Q: How does this starting nanobody sit on its target, a DUF3227 domain-containing protein from a Candidatus Bathyarchaeota archaeon?

Target: MGLVRMACGEDKEIIEVFRNVFRRVISSCLGGSVVEAVLFLLRERLRRDPFEVLWDDPKAFYSEMFRVFGDGAKVLVSVLVVGINNKYGLREDPSRLLEVMRSGQGSPDYVRSFMRRVAEVAGGE

Nanobody: QVQLQESGGGLVQAGGSLRLSCAGSGRLSSFYNVAWFRQAPGKEREFVSSITRSDGSTVYRDSVKGRFTIARDNAANAVYLQMNSLKPEDTAVYYCAARKSLLAPNYWGQGTQVTVSS

The two are predicted to dock like this:
């Protein structure tokens, strides 16, 4: 009983921490105006918080990134993952994440596990 | 409110092992996670490992994966970090940290020195 309620609250906290990590890493790599432009465009097209969409439906998230940025979507995801690895000492695989997001195969569970791992390591900031 | 105390640090030769312990004045199992961080002189504090209350899942910094193991003993109200195959670059002050949620601030211990000589 308590575990179910904590998991729901935990989901929202993971999303919030991941949003903050996304902002920090993309801002550090590409600049603050880039991160704000990306988030603005994604919110406009998704009509929802982009990171809630990433949590619920990573394929839909990636599809809209691709519509806005074309091949730049792949670059953004790769910059994010490499930036996370460098900042936190992890070895997450950008190609694996991209494949899961594009194909949708195993998508919510794999992407959720990735977001959870990032939130865990970023909690020390 | 909660006080954390690390123990088990010391001087060890490269290739050796140490086991760090984190004890709390309150129940560690009530926290979202317990984690180990470390800080070498002149460097930023960095994440080493964590163990999560809900499912016991663990996360490791890549450079310690396969050498370090985090474990929780709820009966002893303690969290341990088993450090094997130690290298000079593992030399640091090791801190135990616990947090009520991912958005809450950590409670921090005082730290325990680990020195690995070549």
């Amino acid at each position: 009983m308590g575990l179910v309620r904590m998991a729901c609250g935990e989901d929202k906290e993971i999303i919030e921490v991941f949003r903050n990590v996304f902002r920090r890493v993309i801002s550090s790599c590409l600049g603050g105006s880039v991160v704000e432009a990306v988030l603005f465009l994604l919110r406009e097209r998704l009509r929802r918080d982009p990171f809630e969409v990433l949590w619920d439906d990573p394929k839909a998230f990636y599809s809209e990134m691709f519509r806005v940025f074309g091949d730049g979507a792949k670059v953004l995801v790769s910059v994010l993952v490499v930036g996370i690895n460098n900042k936190y000492g992890l070895r997450e695989d950008p190609s694996r994440l991209l494949e899961v997001m594009r194909s949708g195969q195993g998508s919510p569970d794999y992407v959720r596990s990735f977001m959870r791992r990032v939130a865990e390591v970023a909690g020390g900031e | 409110q909660v006080q954390l105390q690390e123990s088990g640090g010391g001087l060890v030769q490269a290739g050796g092992s140490l086991r760090l312990s984190c004890a709390g004045s309150g129940r560690l199992s009530s926290f979202y996670n317990v984690a180990w961080f470390r800080q070498a002189p002149g460097k930023e504090r960095e994440f080493v490992s964590s163990i999560t209350r809900s499912d016991g899942s663990t996360v490791y910094r890549d450079s310690v994966k396969g050498r370090f193991t985090i474990a929780r003993d709820n009966a002893a109200n303690a969290v341990y970090l088993q450090m094997n195959s130690l290298k000079p670059e593992d030399t640091a002050v090791y801190y135990c940290a616990a947090r009520k949620s991912l958005l809450a601030p950590n409670y921090w211990g005082q730290g325990t020195q680990v020195t690995v000589s070549s």

A: All structures and binding effects here come from computation, not measurement. Numbering is sequential along each chain, with no antibody scheme. The binder's Tyr32 and Asn33 (CDR1) and Ser50 and Thr52 (CDR2) hydrogen-bond to Glu120 on a target helix. CDR3 reaches target Glu13 and Gly123, while framework Arg61 and Asp62 meet the target loop around Gly89.

Q: Should Asn33 to Asp be considered a gain-of-binding variant?

A: No, predicted binding falls sharply. Binder positions 32 and 33 both lose their hydrogen bonds to target Glu120, which probably repels the new carboxylate.

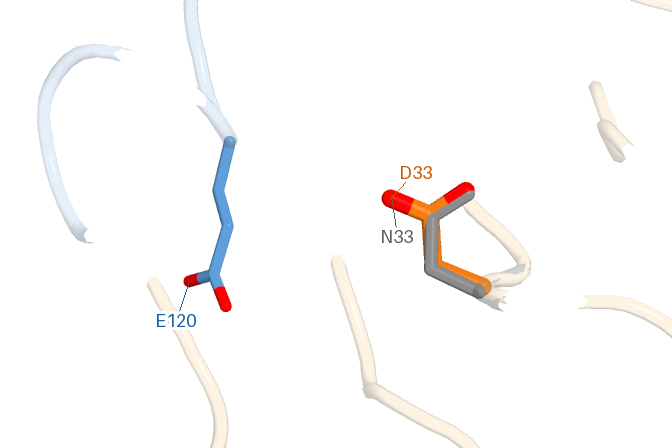
Asn33 to Asp beside target Glu120, with the old side chain gray, the new one orange and target residues blue. The close-ups each come from a single predicted structure, whose polar contacts are dashed; the text follows the consensus of the predictions, so the two can differ.

Q: How does Asn33 to Lys affect affinity?

A: Predicted affinity drops steeply, and no reliable pose emerges. Lysine complements target Glu120 in charge, but may be too long to replace asparagine's hydrogen bond.

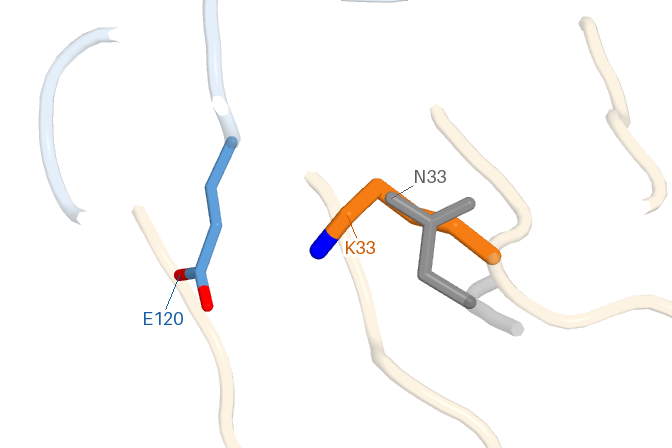
Asn33 to Lys, with target Glu120.

Q: Could Thr52 to Arg weaken the interaction?

A: Unlikely; it is predicted to strengthen it, and this variant becomes the incumbent, the best design so far. A hydrogen bond to target Glu120 becomes a salt bridge, apparently outweighing the like charge of nearby target Arg116 and the loss of binder Asn33's hydrogen bond.

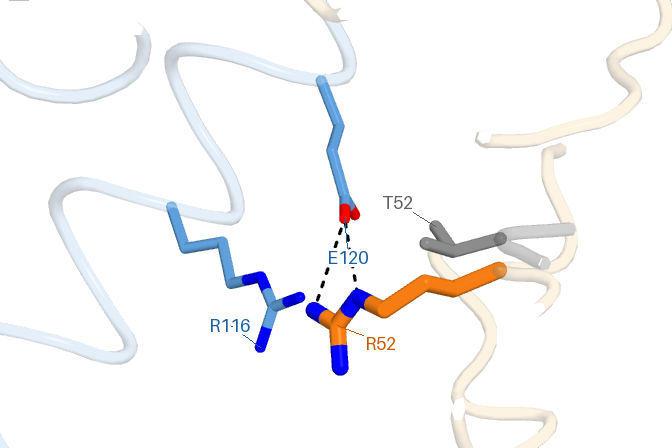
Thr52 to Arg, with target Arg116 and Glu120.

Q: Does Tyr32 to His, with Leu102 to Pro in CDR3, strengthen binding?

A: Yes, modelled binding strengthens, and both swaps carry forward. Histidine keeps tyrosine's hydrogen bond to target Glu120, dropping those to Glu10 and Arg116. Proline stays against target Glu13 and Ile14, trading Ala119 and Glu120 for Glu10. Binder Asn33 regains its bond. Neither swap can be credited alone.

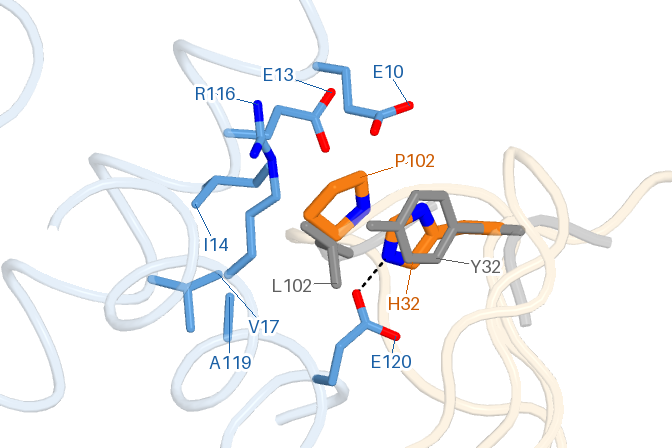
Tyr32 to His and Leu102 to Pro, with target Glu10, Glu13, Ile14 and Glu120.

Q: Tighter or looser after Ser57 to Phe in CDR2?

A: Much looser, by prediction. Neither side chain holds a steady contact, but the pose shifts, breaking binder Arg52's salt bridge and Arg61's bond to the target Tyr88 backbone. The ring may lack room in this setting.

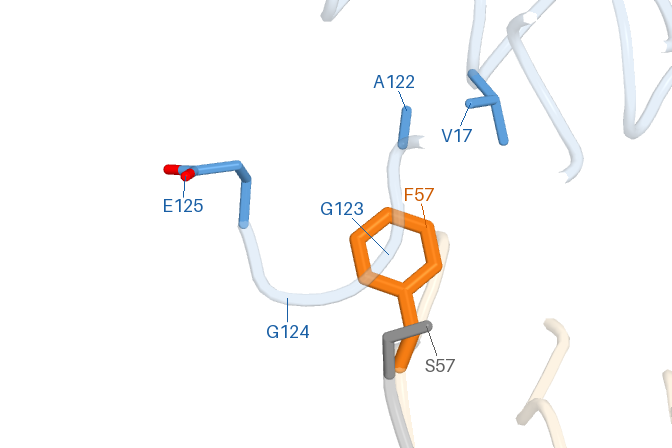
Ser57 to Phe, the old binder overlaid on the new pose, with target Val17 and Ala122 through Glu125.

Q: Is His32 to Lys, with Ser101 to Ala in CDR3, a gain-of-binding variant?

A: No, the computed loss is large, with no dependable pose. The old residues hydrogen-bond to target Glu120 and Glu13, respectively. Alanine lacks serine's hydroxyl and lysine reaches differently, so either could be responsible.

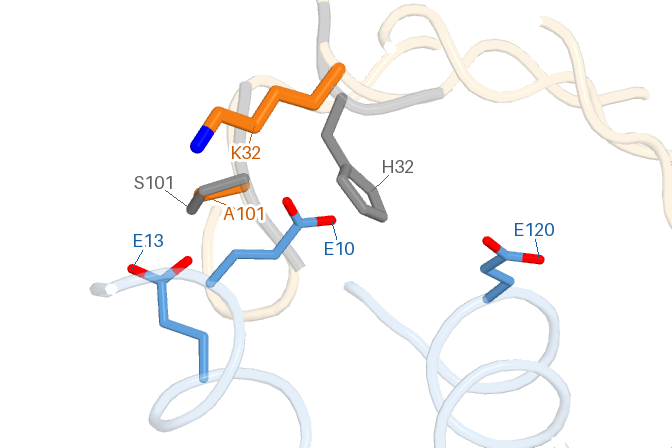
His32 to Lys and Ser101 to Ala, with target Glu10, Glu13 and Glu120.

Q: What do Ser50 to Arg and, in CDR3, Arg99 to Tyr do to affinity?

A: Expected affinity decreases greatly, and the pose is uncertain. Binder Arg99's hydrogen bonds to the target backbone at Ala119 and Glu120 are presumably lost, and arginine may crowd the space serine occupies.

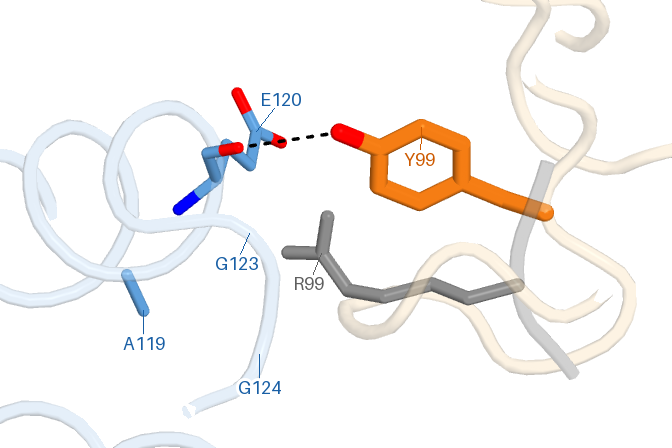
Arg99 to Tyr, with target Ala119, Glu120, Gly123 and Gly124.

Q: Could Arg52 to Thr with Ser57 to Phe weaken the interaction?

A: Unlikely; the prediction is stronger binding, making this the incumbent. Threonine hydrogen-bonds to target Glu120 in place of the salt bridge. Where serine had no steady contact, phenylalanine lies against target Ser113, Arg116 and Arg117, and binder Asp55 gains a salt bridge to that Arg116. The same ring fares badly alongside binder Arg52, suggesting that the two large side chains compete for space.

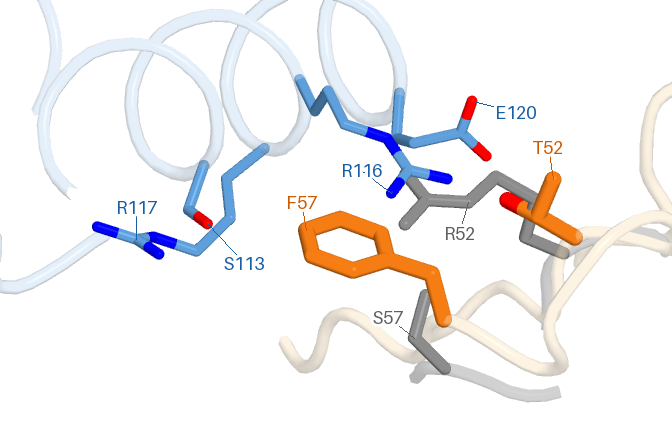
Arg52 to Thr and Ser57 to Phe, with target Ser113, Arg116, Arg117 and Glu120.

Q: Does Pro102 to Gly with Leu103 to Met strengthen binding?

A: No, predicted binding gets far weaker, without a trustworthy pose. The incumbent's pair covers target Glu10, Glu13, Ile14, Glu16 and Val17. More flexible replacements may unsettle CDR3 on that helix.

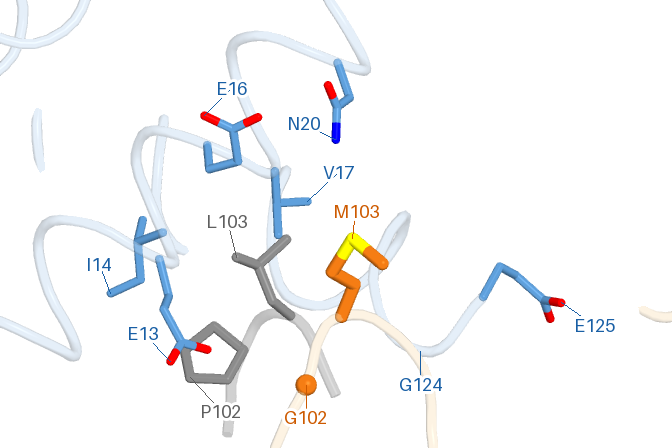
Pro102 to Gly and Leu103 to Met, overlaid on the earlier pose, with target Glu13, Ile14, Glu16 and Val17.

Q: Tighter or looser after Leu103 to Gln?

A: Far looser in the model. Leucine rests on target Glu13, Glu16 and Val17, whereas glutamine hydrogen-bonds to Glu120 in a shifted pose. That patch seems to need nonpolar bulk despite its acidic residues.

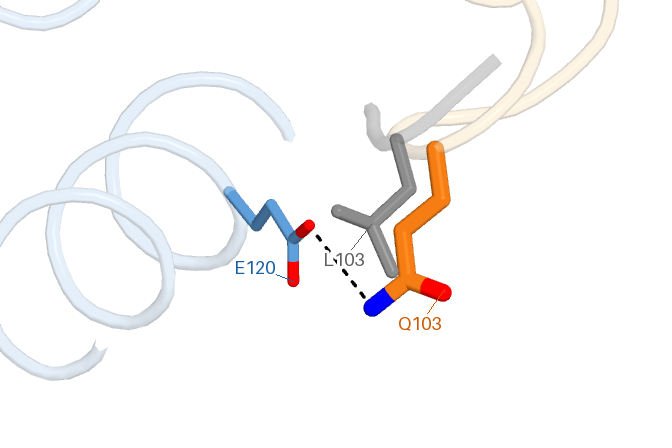
Leu103 to Gln, the old binder overlaid on the new pose, with target Glu120.

Q: Do Phe57 to Leu and Leu103 to Gly make a gain-of-binding variant?

A: No, predicted binding suffers heavily. Leucine gives up the ring's packing and only grazes target Glu120. Glycine keeps a backbone hydrogen bond to target Glu13 but has no side chain to pack. Both losses plausibly contribute.

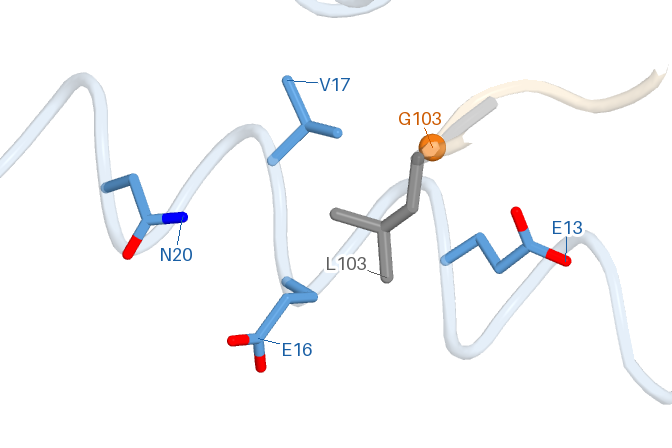
Leu103 to Gly, with target Glu13, Glu16, Val17 and Asn20.

Q: How does Asp55 to Gly in CDR2 affect affinity?

A: No discernible effect is predicted, so the incumbent stays. The salt bridge to target Arg116 disappears, while binder His32 and Phe57 gain packing against target Glu120. Either that compensates or the bridge adds little.

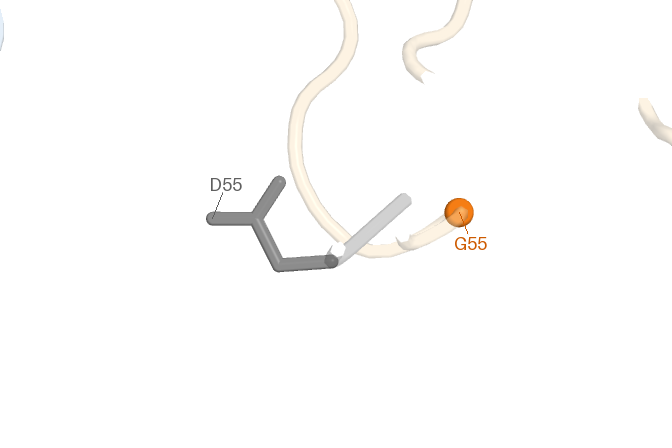
Asp55 to Gly, the old binder overlaid on the new pose, with no target residue near enough to draw.

Q: Could Ser50 to Asn with Ser101 to Tyr weaken the interaction?

A: Yes, it is expected to weaken it. The serines hydrogen-bond to target Glu120 and Glu13, respectively, while their replacements merely brush those residues. Both can donate hydrogen bonds, so size is the likelier problem.

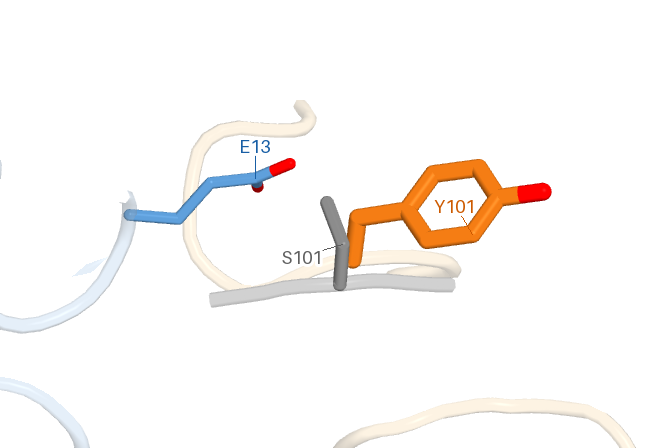
Ser101 to Tyr, with target Glu13.

Q: Does His32 to Asp, with Val59 to Tyr in CDR2, strengthen binding?

A: No, computed binding gets much weaker, with no convincing pose. Aspartate may repel histidine's partners, target Glu10 and Glu120, and tyrosine may overfill valine's place against target Arg117 and Glu120.

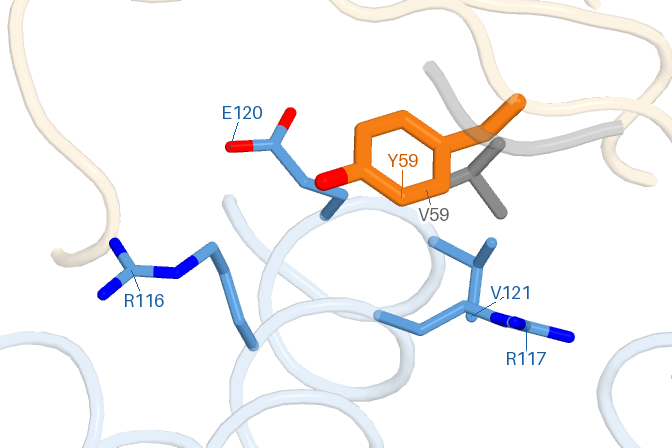
Val59 to Tyr, with target Arg116, Arg117, Glu120 and Val121.

Q: Tighter or looser after Ser54 to Asp in CDR2 and Arg99 to Ala?

A: Much looser is the prediction, and the pose is unresolved. Serine only skims target Arg116, whereas arginine bonds to the target Ala119 backbone, salt-bridges Glu120 and covers Gly123 and Gly124. Losing arginine is the likelier cause, though no variant isolates it.

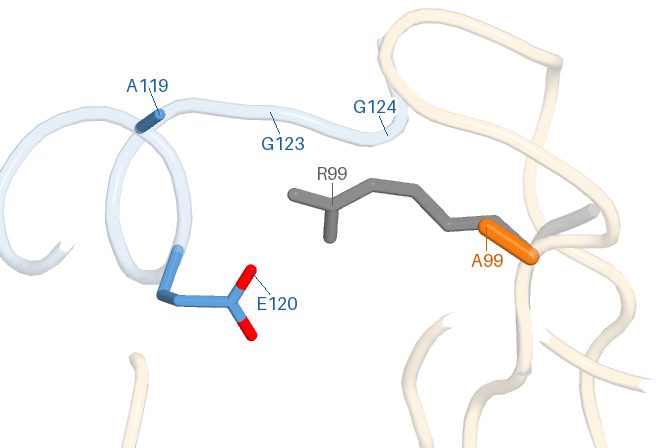
Arg99 to Ala, overlaid on the earlier pose, with target Ala119, Glu120, Gly123 and Gly124.

Q: Should Arg99 to Tyr with Pro102 to Tyr count as a gain-of-binding variant?

A: No, it shows a large predicted loss. The binder sits differently, with the tyrosines on target Phe69 and Val75 instead of the old sites around Glu120 and Glu13. The rings may not fit the original interface.

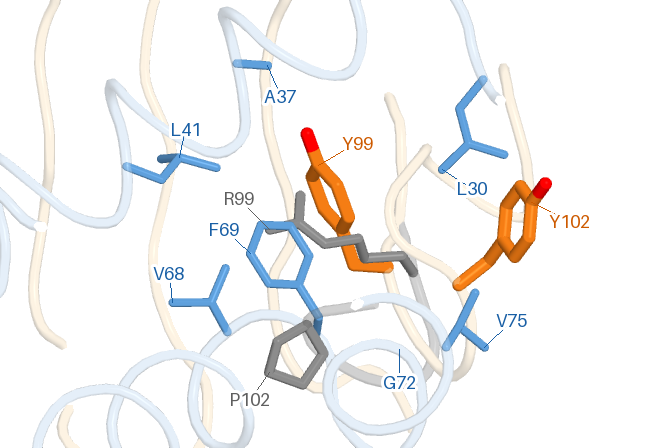
Arg99 to Tyr and Pro102 to Tyr, the old binder overlaid on the new pose, with target residues including Phe69 and Val75.

Q: Which design comes out best?

A: The one carrying Tyr32 to His, Ser57 to Phe and Leu102 to Pro, with position 52 back at threonine. It is predicted to bind far better than the start, through a confidently modelled interface.

Its sequence: QVQLQESGGGLVQAGGSLRLSCAGSGRLSSFHNVAWFRQAPGKEREFVSSITRSDGFTVYRDSVKGRFTIARDNAANAVYLQMNSLKPEDTAVYYCAARKSPLAPNYWGQGTQVTVSS

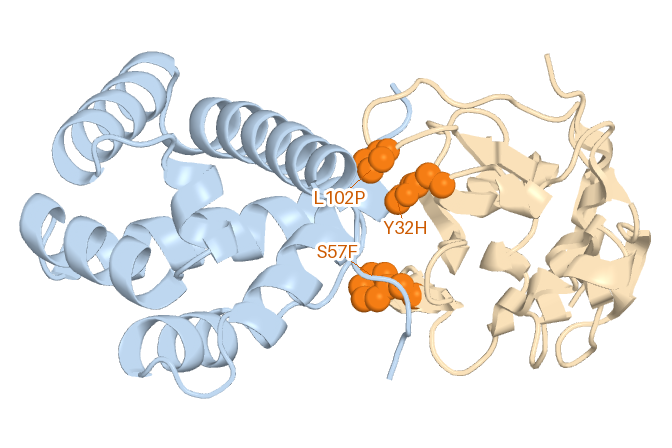
The final complex, target pale blue and binder pale orange, with side chains that differ from the start as orange spheres.

Q: What does this target want from a binder?

A: The predictions favor compact hydrogen-bond donors around target Glu120, namely binder His32, Asn33, Ser50 and Thr52, with Arg99 supplying positive charge. Near target Glu13, they favor binder Ser101's small hydroxyl and the nonpolar Pro102 and Leu103. Along target Ser113 to Arg117, they favor binder Phe57, provided position 52 is small, with Val59 alongside. Binder Asp55 looks dispensable, and the framework contacts remain untested.

They disfavor aspartate or lysine at binder position 33, glutamine at 103, and Phe57 together with Arg52. Less certainly, because those swaps come in pairs, they also disfavor charge at 32, extra bulk at 50, 59 or 101, glycine or tyrosine at 102, and replacing Arg99.